Our target is a LIM zinc-binding domain-containing protein from Schistosomatidae, or possibly one domain of it: MPFTPAKVEKCVRCDKSVYAAERMEAGGNIWHKRCFCCSKCDMLLNLNNYNQSDRVLYCKKHFQEEVLAKIPKLQSNF

Our starting binder is a nanobody, numbered sequentially rather than by an antibody scheme: DVQLVESGGGLVQAGGSLRLSCAASGFTFSDYNMYWGRQAPGKGREWVSFISAGGNSTAYASSVKGRFTISRDNAKNTLYLQMNNLKPEDTALYYCAKDRNGGNVGKPDSWGQGTQVTVSS

This is the structural model for those sequences.
Amino acid sequence: MPFTPAKVEKCVRCDKSVYAAERMEAGGNIWHKRCFCCSKCDMLLNLNNYNQSDRVLYCKKHFQEEVLAKIPKLQSNF
Amino acid sequence: DVQLVESGGGLVQAGGSLRLSCAASGFTFSDYNMYWGRQAPGKGREWVSFISAGGNSTAYASSVKGRFTISRDNAKNTLYLQMNNLKPEDTALYYCAKDRNGGNVGKPDSWGQGTQVTVSS
């Protein structure tokens, strides 16, 4: 089979190169494992407990407060 | 091609239950926040429920909170809505919707054709 060289991917949070050992792929985006944190409290996240809106990551508490609590706007877009 | 196919609708008496399914294909289901919406006859569209890509966070319209439960099985590419204690005002065409990639919550970009739920008195 042909060899396909690895492409250099950029972390959505810090915009620096991500290599295989530190790579986290979630929500259609690439992150460093160390950058995979809540934007409000820096709680480290994983694939079971992250939440994302508009490429910004949140823990469950801050996702509720910063995103879901503003759901009345959904009616105008739905 | 994104496809969202709803099933599980039908006629049920008030107080009854139904479980809706939404089979997803053509995209990486586990990467997307998902919604249920509905449209009653002669009325506008109404969002019903939200679930995050990993299933960690959910939200409901006040009219269904405590009666409806959204869930997902990312291994089966399927979204669910468990509807309990159904009322005549729940009569509507129910459809699932896909959030856009990396998008703002509340801006879906794809919808299914829907499954009819009719609740008799």
């Amino acid at each position: 089979m042909p060899f396909t060289p690895a492409k250099v991917e950029k972390c959505v949070r810090c915009d620096k190169s991500v290599y295989a050992a530190e790579r986290m792929e979630a929500g259609g985006n690439i992150w460093h494992k160390r950058c995979f944190c809540c934007s409000k409290c820096d709680m480290l996240l994983n694939l079971n407990n992250y939440n994302q809106s508009d490429r910004v990551l949140y823990c469950k508490k801050h996702f509720q407060e910063e995103v879901l609590a503003k759901i009345p706007k959904l009616q105008s877009n739905f | 091609d994104v496809q969202l196919v709803e099933s599980g609708g039908g006629l049920v008496q008030a107080g009854g239950s139904l479980r809706l399914s939404c089979a997803a294909s053509g995209f990486t289901f586990s990467d997307y926040n998902m919604y249920w919406g509905r449209q009653a006859p002669g009325k506008g569209r109404e969002w019903v429920s939200f679930i995050s890509a990993g299933g960690n966070s959910t939200a409901y319209a006040s009219s269904v909170k405590g009666r409806f439960t959204i869930s997902r099985d990312n291994a089966k590419n399927t979204l669910y809505l468990q509807m309990n204690n159904l009322k005549p005002e729940d009569t509507a065409l129910y459809y699932c919707a896909k959030d856009r990639n990396g998008g703002n919550v509340g801006k879906p970009d794809s919808w299914g054709q829907g499954t009819q739920v009719t609740v008799s008195s």

On one side of the site, the target offers a hydrophobic surface running from Phe63 to Phe78, met by binder residues including Trp47, Phe50 and Val105. On the other, the nanobody's CDR2 and CDR3 loops hydrogen-bond to polar strands and loops around target Asn51 and Ser53. All the structures and binding effects here are computed, not measured. Each trial mutates the best design so far, which we call the incumbent.

We begin with G54Q in CDR2, where the glycine has no stable contact with the target. This variant is predicted to bind far more tightly than the starting design. Gln54 lies against target Tyr50, and binder Asn104 picks up target Asp54. The longer side chain probably reaches surface that glycine leaves unused, and we carry it forward.

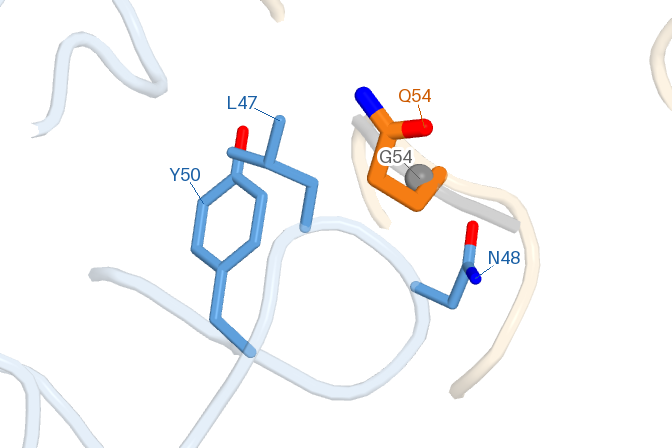
G54Q beside target Leu47, Asn48 and Tyr50, with the old side chain gray, the new one orange and target residues blue. Each close-up shows one of several predicted models, with close polar atoms joined by dashes; only those that persist from model to model count as bonds in the text.

Next comes G102L, at a CDR3 glycine that grazes target Asp54 and Arg55. The computed consequence for complex formation is a large loss. Leu102 meets target Gly27, but binder Asp31 loses that contact, and binder Asn33 and Asn56 give up hydrogen bonds to the target backbone. Despite gains elsewhere, the added bulk seems to unsettle this version of the interface.

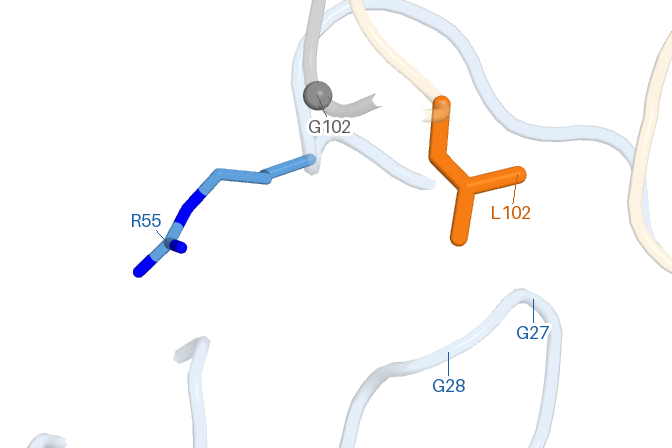
G102L with target Gly27, Gly28 and Arg55.

Trial three combines F50S, N56S and S57G in CDR2. Phe50 rests against target Phe63, Leu68 and Ile71. Asn56 hydrogen-bonds to target Asn51 and the backbone of Asn49 and Tyr50, while Ser57 bonds to Asn51 and touches Phe63. Against the incumbent, predicted binding is judged far worse. No reliable placement emerges, plausibly because hydrophobic and polar anchors go together.

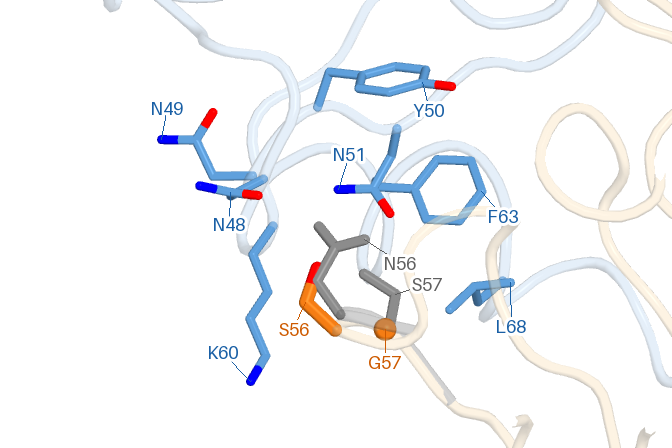
N56S and S57G, laid onto the earlier pose, near target Asn49, Asn51 and Phe63.

Now take N104R, where the CDR3 asparagine leans on target Asp54. The mutation leaves the binder's expected potency about where it was. Arg104 forms a salt bridge with Asp54, but the cost of pulling both charges from water may cancel the benefit. We keep the incumbent.

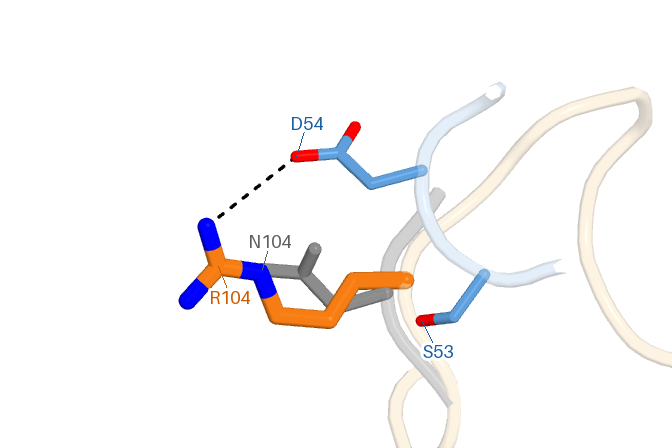
N104R beside target Ser53 and Asp54.

Trial five makes S57E, T58H and G103S. Ser57 engages target Asn51 and Phe63, Thr58 brushes Gln64 and Leu68, and Gly103 in CDR3 pairs backbone to backbone with Asp54. Benchmarked against the incumbent, the variant ranks far lower for predicted binding. Its position on the target is uncertain. Glutamate may be too big for the serine's place, though any of the mutations could be responsible.

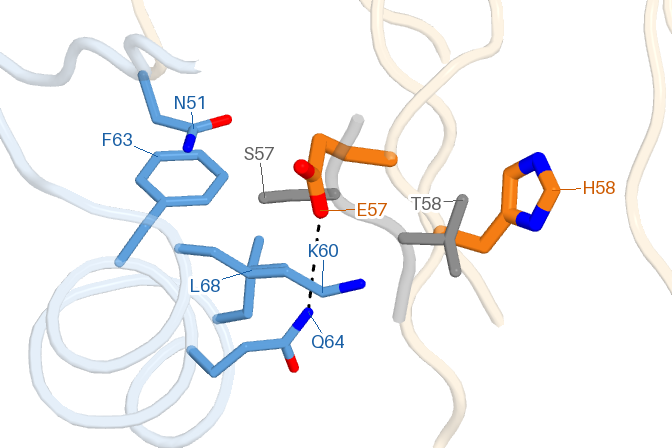
S57E and T58H near target Asn51, Phe63, Gln64 and Leu68.

Then we have F50D, S57G and G103N, changing the ring against target Phe63, the hydroxyl at Asn51 and the glycine paired with Asp54. In this variant, the modelled association is far weaker than in the incumbent. There is no trustworthy geometry to inspect, but a charge against a hydrophobic helix is one likely cost.

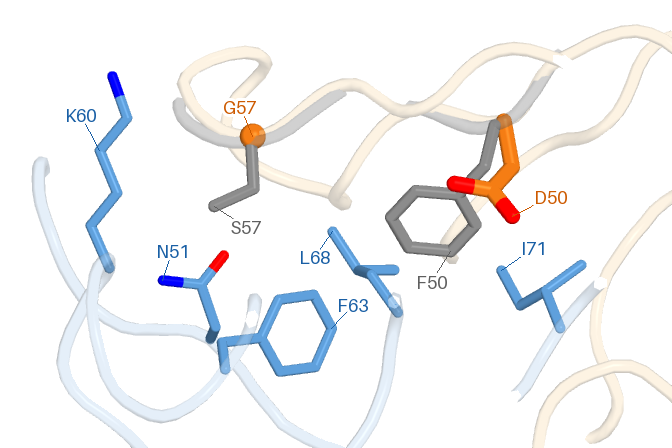
F50D and S57G, laid onto the earlier pose, near target Asn51, Phe63, Leu68 and Ile71.

Trial seven joins F29V and D31S in CDR1 with K107Q in CDR3. Phe29 has no lasting target contact, Asp31 touches target Gly27, and Lys107 skims Asn77. The prediction is that this variant binds less tightly than the incumbent. Ser31 lets go of Gly27, and binder Asn33 and Asn56 lose hydrogen bonds while Thr58 and Pro108 gain contacts. Perhaps an altered CDR1 shifts how the nanobody sits.

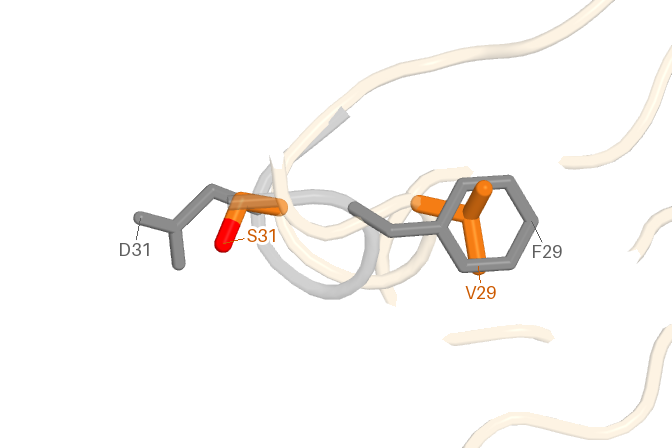
D31S and F29V, with the old binder laid onto the new pose and no target residue close enough to draw.

With G102R we return to the glycine beside target Asp54 and Arg55. For complex formation, the calculation gives a large loss. Arg102 lies on target Gly27 and Gly28, while binder Asp31, Asn33 and Asn104 all lose contacts. Like the leucine earlier, it may be competing with Asp31 for that loop.

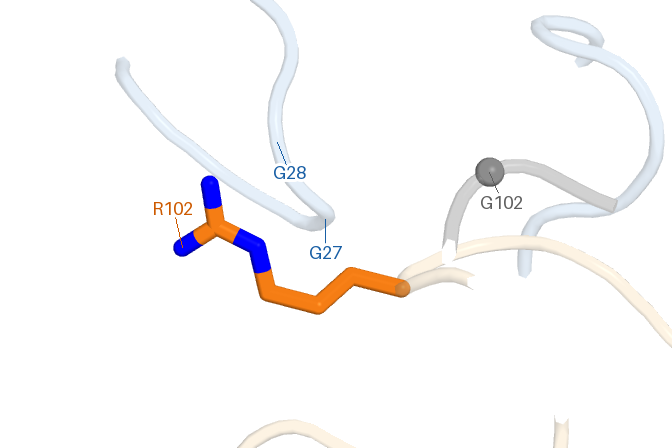
G102R near target Gly27 and Gly28, with the old binder laid onto the new pose.

Trial nine combines G102R with Y35F and S57D. Tyr35, in CDR1, touches target Phe78, and Ser57 bonds to Asn51. Set against the incumbent, its computed binding is far worse. No convincing complex forms, and since G102R was already costly alone, we learn little about its companions.

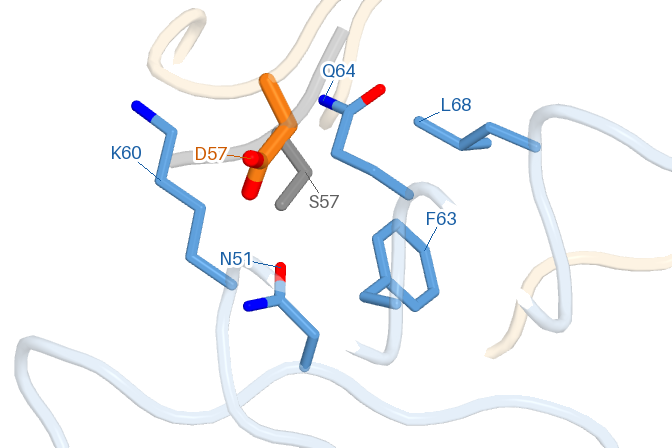
S57D among target Asn51, Lys60, Phe63, Gln64 and Leu68.

Trial ten stays within CDR3, with N104R, K107D and P108L. Asn104 meets target Asp54, Lys107 only just reaches Asn77, and Pro108 sits against Phe78. Together, the mutations render the binder more potent in the prediction, and all three enter the new incumbent. Arg104 and Leu108 keep their predecessors' partners, and Asp107 has no persistent contact, so the contacts do not explain the gain.

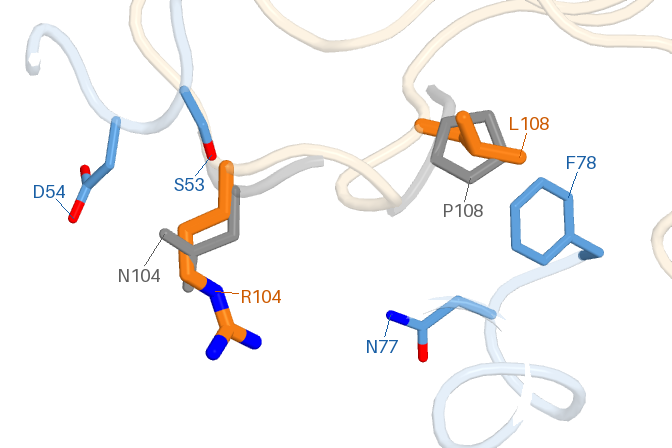
N104R and P108L with target Ser53, Asp54, Asn77 and Phe78.

On that background we try N56D, at the asparagine that bonds to target Asn51 and the Asn49 backbone. Compared with the incumbent, it ranks far lower for modelled binding. Those bonds vanish, although Asp56 makes a backbone hydrogen bond to target Lys60 and binder Gln54 bonds to Tyr50. Aspartate has asparagine's shape but cannot donate a side-chain hydrogen bond, which probably matters here.

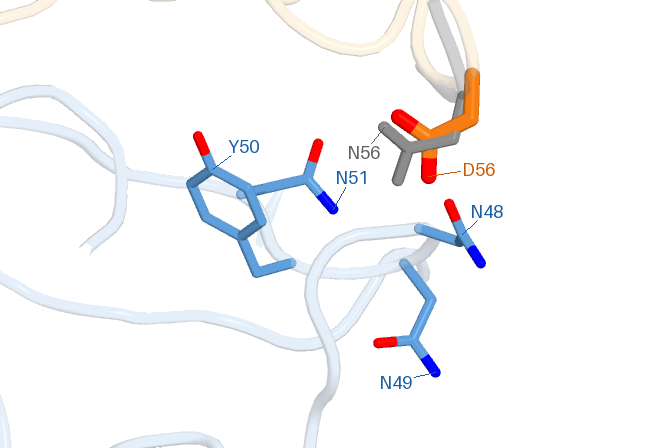
N56D beside target Asn48, Asn49, Tyr50 and Asn51.

Trial twelve brings N56H, T58K and G106W. Asn56 holds target Asn49 and Asn51, Thr58 lightly touches Gln64 and Leu68, and the backbone of Gly106 in CDR3 bonds to Asn77. The predicted grip is far weaker than the incumbent's. His56 bonds to the backbone of target Asn48 and Asn49 but misses Asn51. Trp106 reaches target Ile71 and Leu74, while binder Trp47 and Phe50 lose contacts nearby, so the new ring may crowd existing anchors.

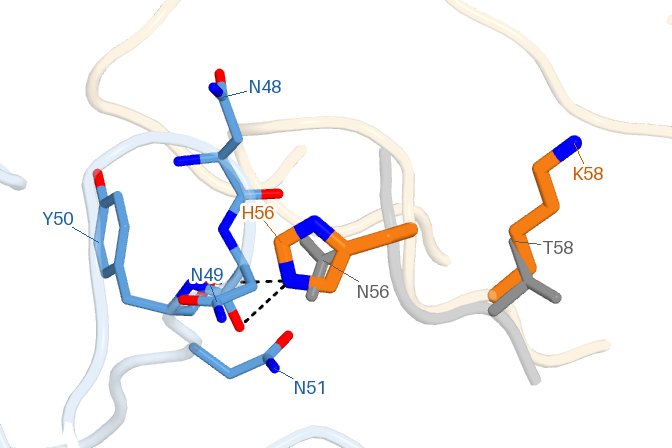
N56H and T58K with target Asn48, Asn49, Tyr50 and Asn51.

Now consider D31Y, at the CDR1 aspartate resting on target Gly27. Taken alone, it is expected to bind about as tightly as the incumbent, which stays. Tyr31 covers target Gly27 and Gly28 and hydrogen-bonds to Glu25. There is apparently room for a ring, but extra contacts need not bring an advantage.

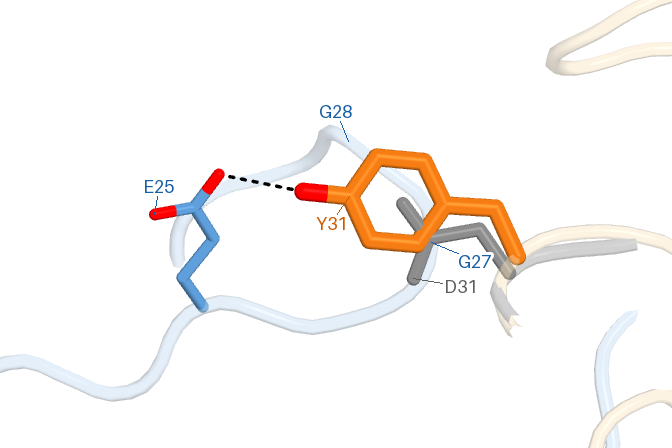
D31Y with target Glu25, Gly27 and Gly28.

Trial fourteen makes D31S, S57V and V105N. Asp31 meets target Gly27 and Ser57 meets Asn51, while Val105 in CDR3 nestles against Phe63, Val67 and Ile71, its backbone bonded to Ser53. The predicted effect on complex formation is a large loss. The binder finds no dependable orientation. A polar amide probably suits that greasy patch poorly, though this trial does not isolate it.

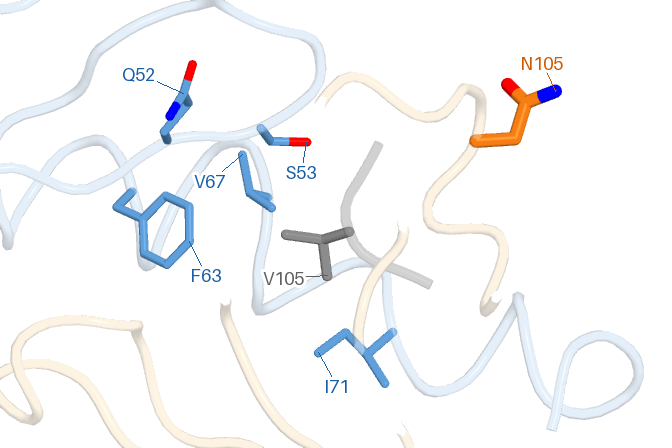
V105N, laid onto the earlier pose, near target Ser53, Phe63, Val67 and Ile71.

Next are N56K, S57T and G106Y, replacing the CDR2 residues bonded to target Asn51 and the glycine bonded to Asn77. Weighed against the incumbent, modelled binding is judged far worse. The arrangement is too uncertain to read. Each replacement is larger, so crowding is a reasonable guess.

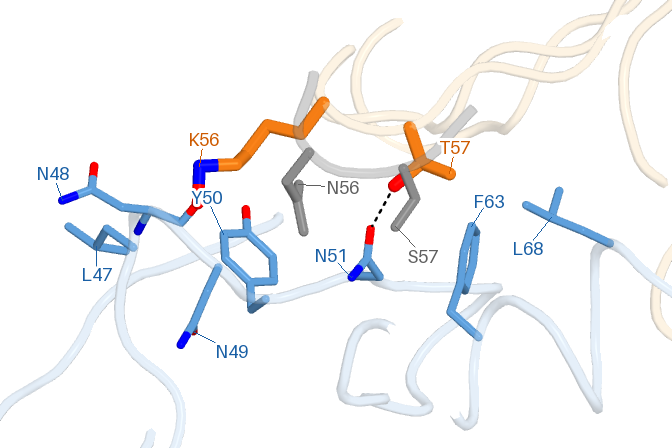
N56K and S57T near target Asn49, Tyr50, Asn51 and Phe63.

L108P restores the original proline where leucine touches target Phe78. This makes the binder neither much more nor much less potent in the calculation, and the incumbent stands. Proline touches Phe78 too. Since N104R alone was also neutral, the gain in trial ten may come from K107D, by itself or with Arg104.

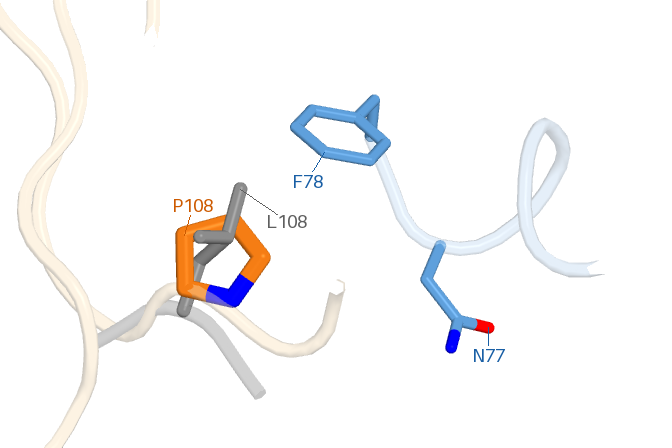
L108P beside target Asn77 and Phe78.

Trial seventeen tests D31S alone, again at the contact with target Gly27. Next to the incumbent, it ranks lower for predicted binding. Ser31 still touches Gly27, so the contacts offer no clear cause. Given that tyrosine is tolerated, size may matter more here than charge.

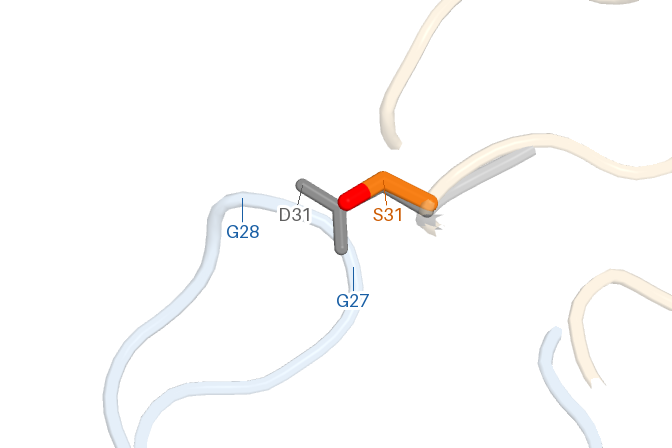
D31S beside target Gly27 and Gly28.

Trial eighteen combines D31Y, G102L and L108P. Asp31 touches target Gly27, Gly102 grazes Asp54 and Arg55, and Leu108 meets Phe78. In this variant, the predicted hold on the target is stronger, and it becomes the incumbent. Tyr31 covers target Gly27 and Gly28, and Pro108 keeps Phe78. Leu102 now settles among target Val12, Asn29, Trp31, Gln52 and Arg55, pairing its backbone with that of Arg55. Binder Asn101 gains a hydrogen bond to target Asn29, while binder Asn56 loses its bond to Asn49.

Why does the leucine fare so differently from trial two? Perhaps Tyr31 occupies the glycine loop and steers it into a more suitable pocket. But Arg104 and Asp107 have also arrived since then, so the credit belongs to the combination.

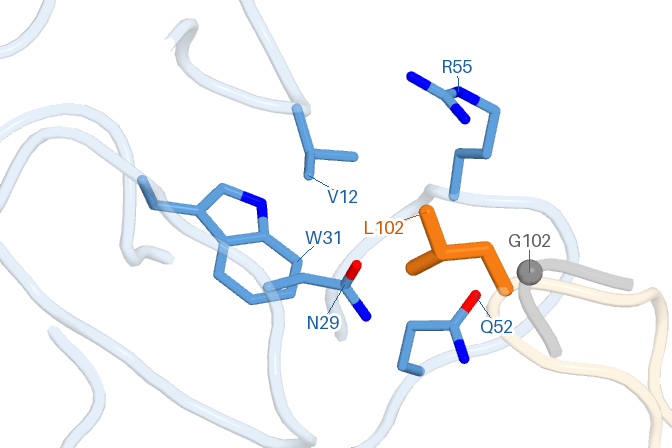
G102L among target Val12, Asn29, Trp31, Gln52 and Arg55.

That is our best design overall, carrying D31Y, G54Q, G102L, N104R and K107D, confidently modelled and predicted to bind far better than the start: DVQLVESGGGLVQAGGSLRLSCAASGFTFSYYNMYWGRQAPGKGREWVSFISAQGNSTAYASSVKGRFTISRDNAKNTLYLQMNNLKPEDTALYYCAKDRNLGRVGDPDSWGQGTQVTVSS

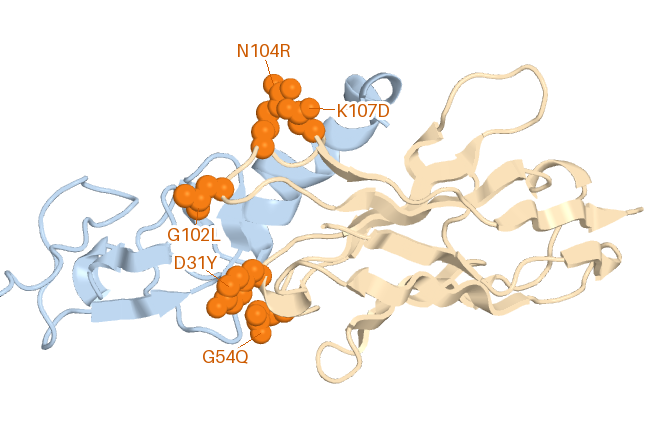
The whole final complex, with the target pale blue, the binder pale orange and side chains that differ from the start as orange spheres.

So what does this target want from a binder? Along its hydrophobic surface, the predictions favor keeping the binder's aromatic Tyr35, Trp47 and Phe50 and nonpolar Val105, with either proline or leucine at 108. Along its polar edge, they favor Asn56 and Ser57 as hydrogen-bonding partners for target Asn51, and Gln54 against target Tyr50, the clearest single gain. Binder Gly103 and Gly106 contribute backbone bonds and seem worth keeping, though neither was changed alone.

The predictions favor Leu102 in the company of Tyr31, Arg104 and Asp107, where it reaches the pocket by target Trp31. They disfavor serine at binder position 31, aspartate at 56, and bulk at 102 that lands on the target's glycine loop. They also disfavor combinations that replace Ser57, put a ring at 106, or make position 50 or 105 polar.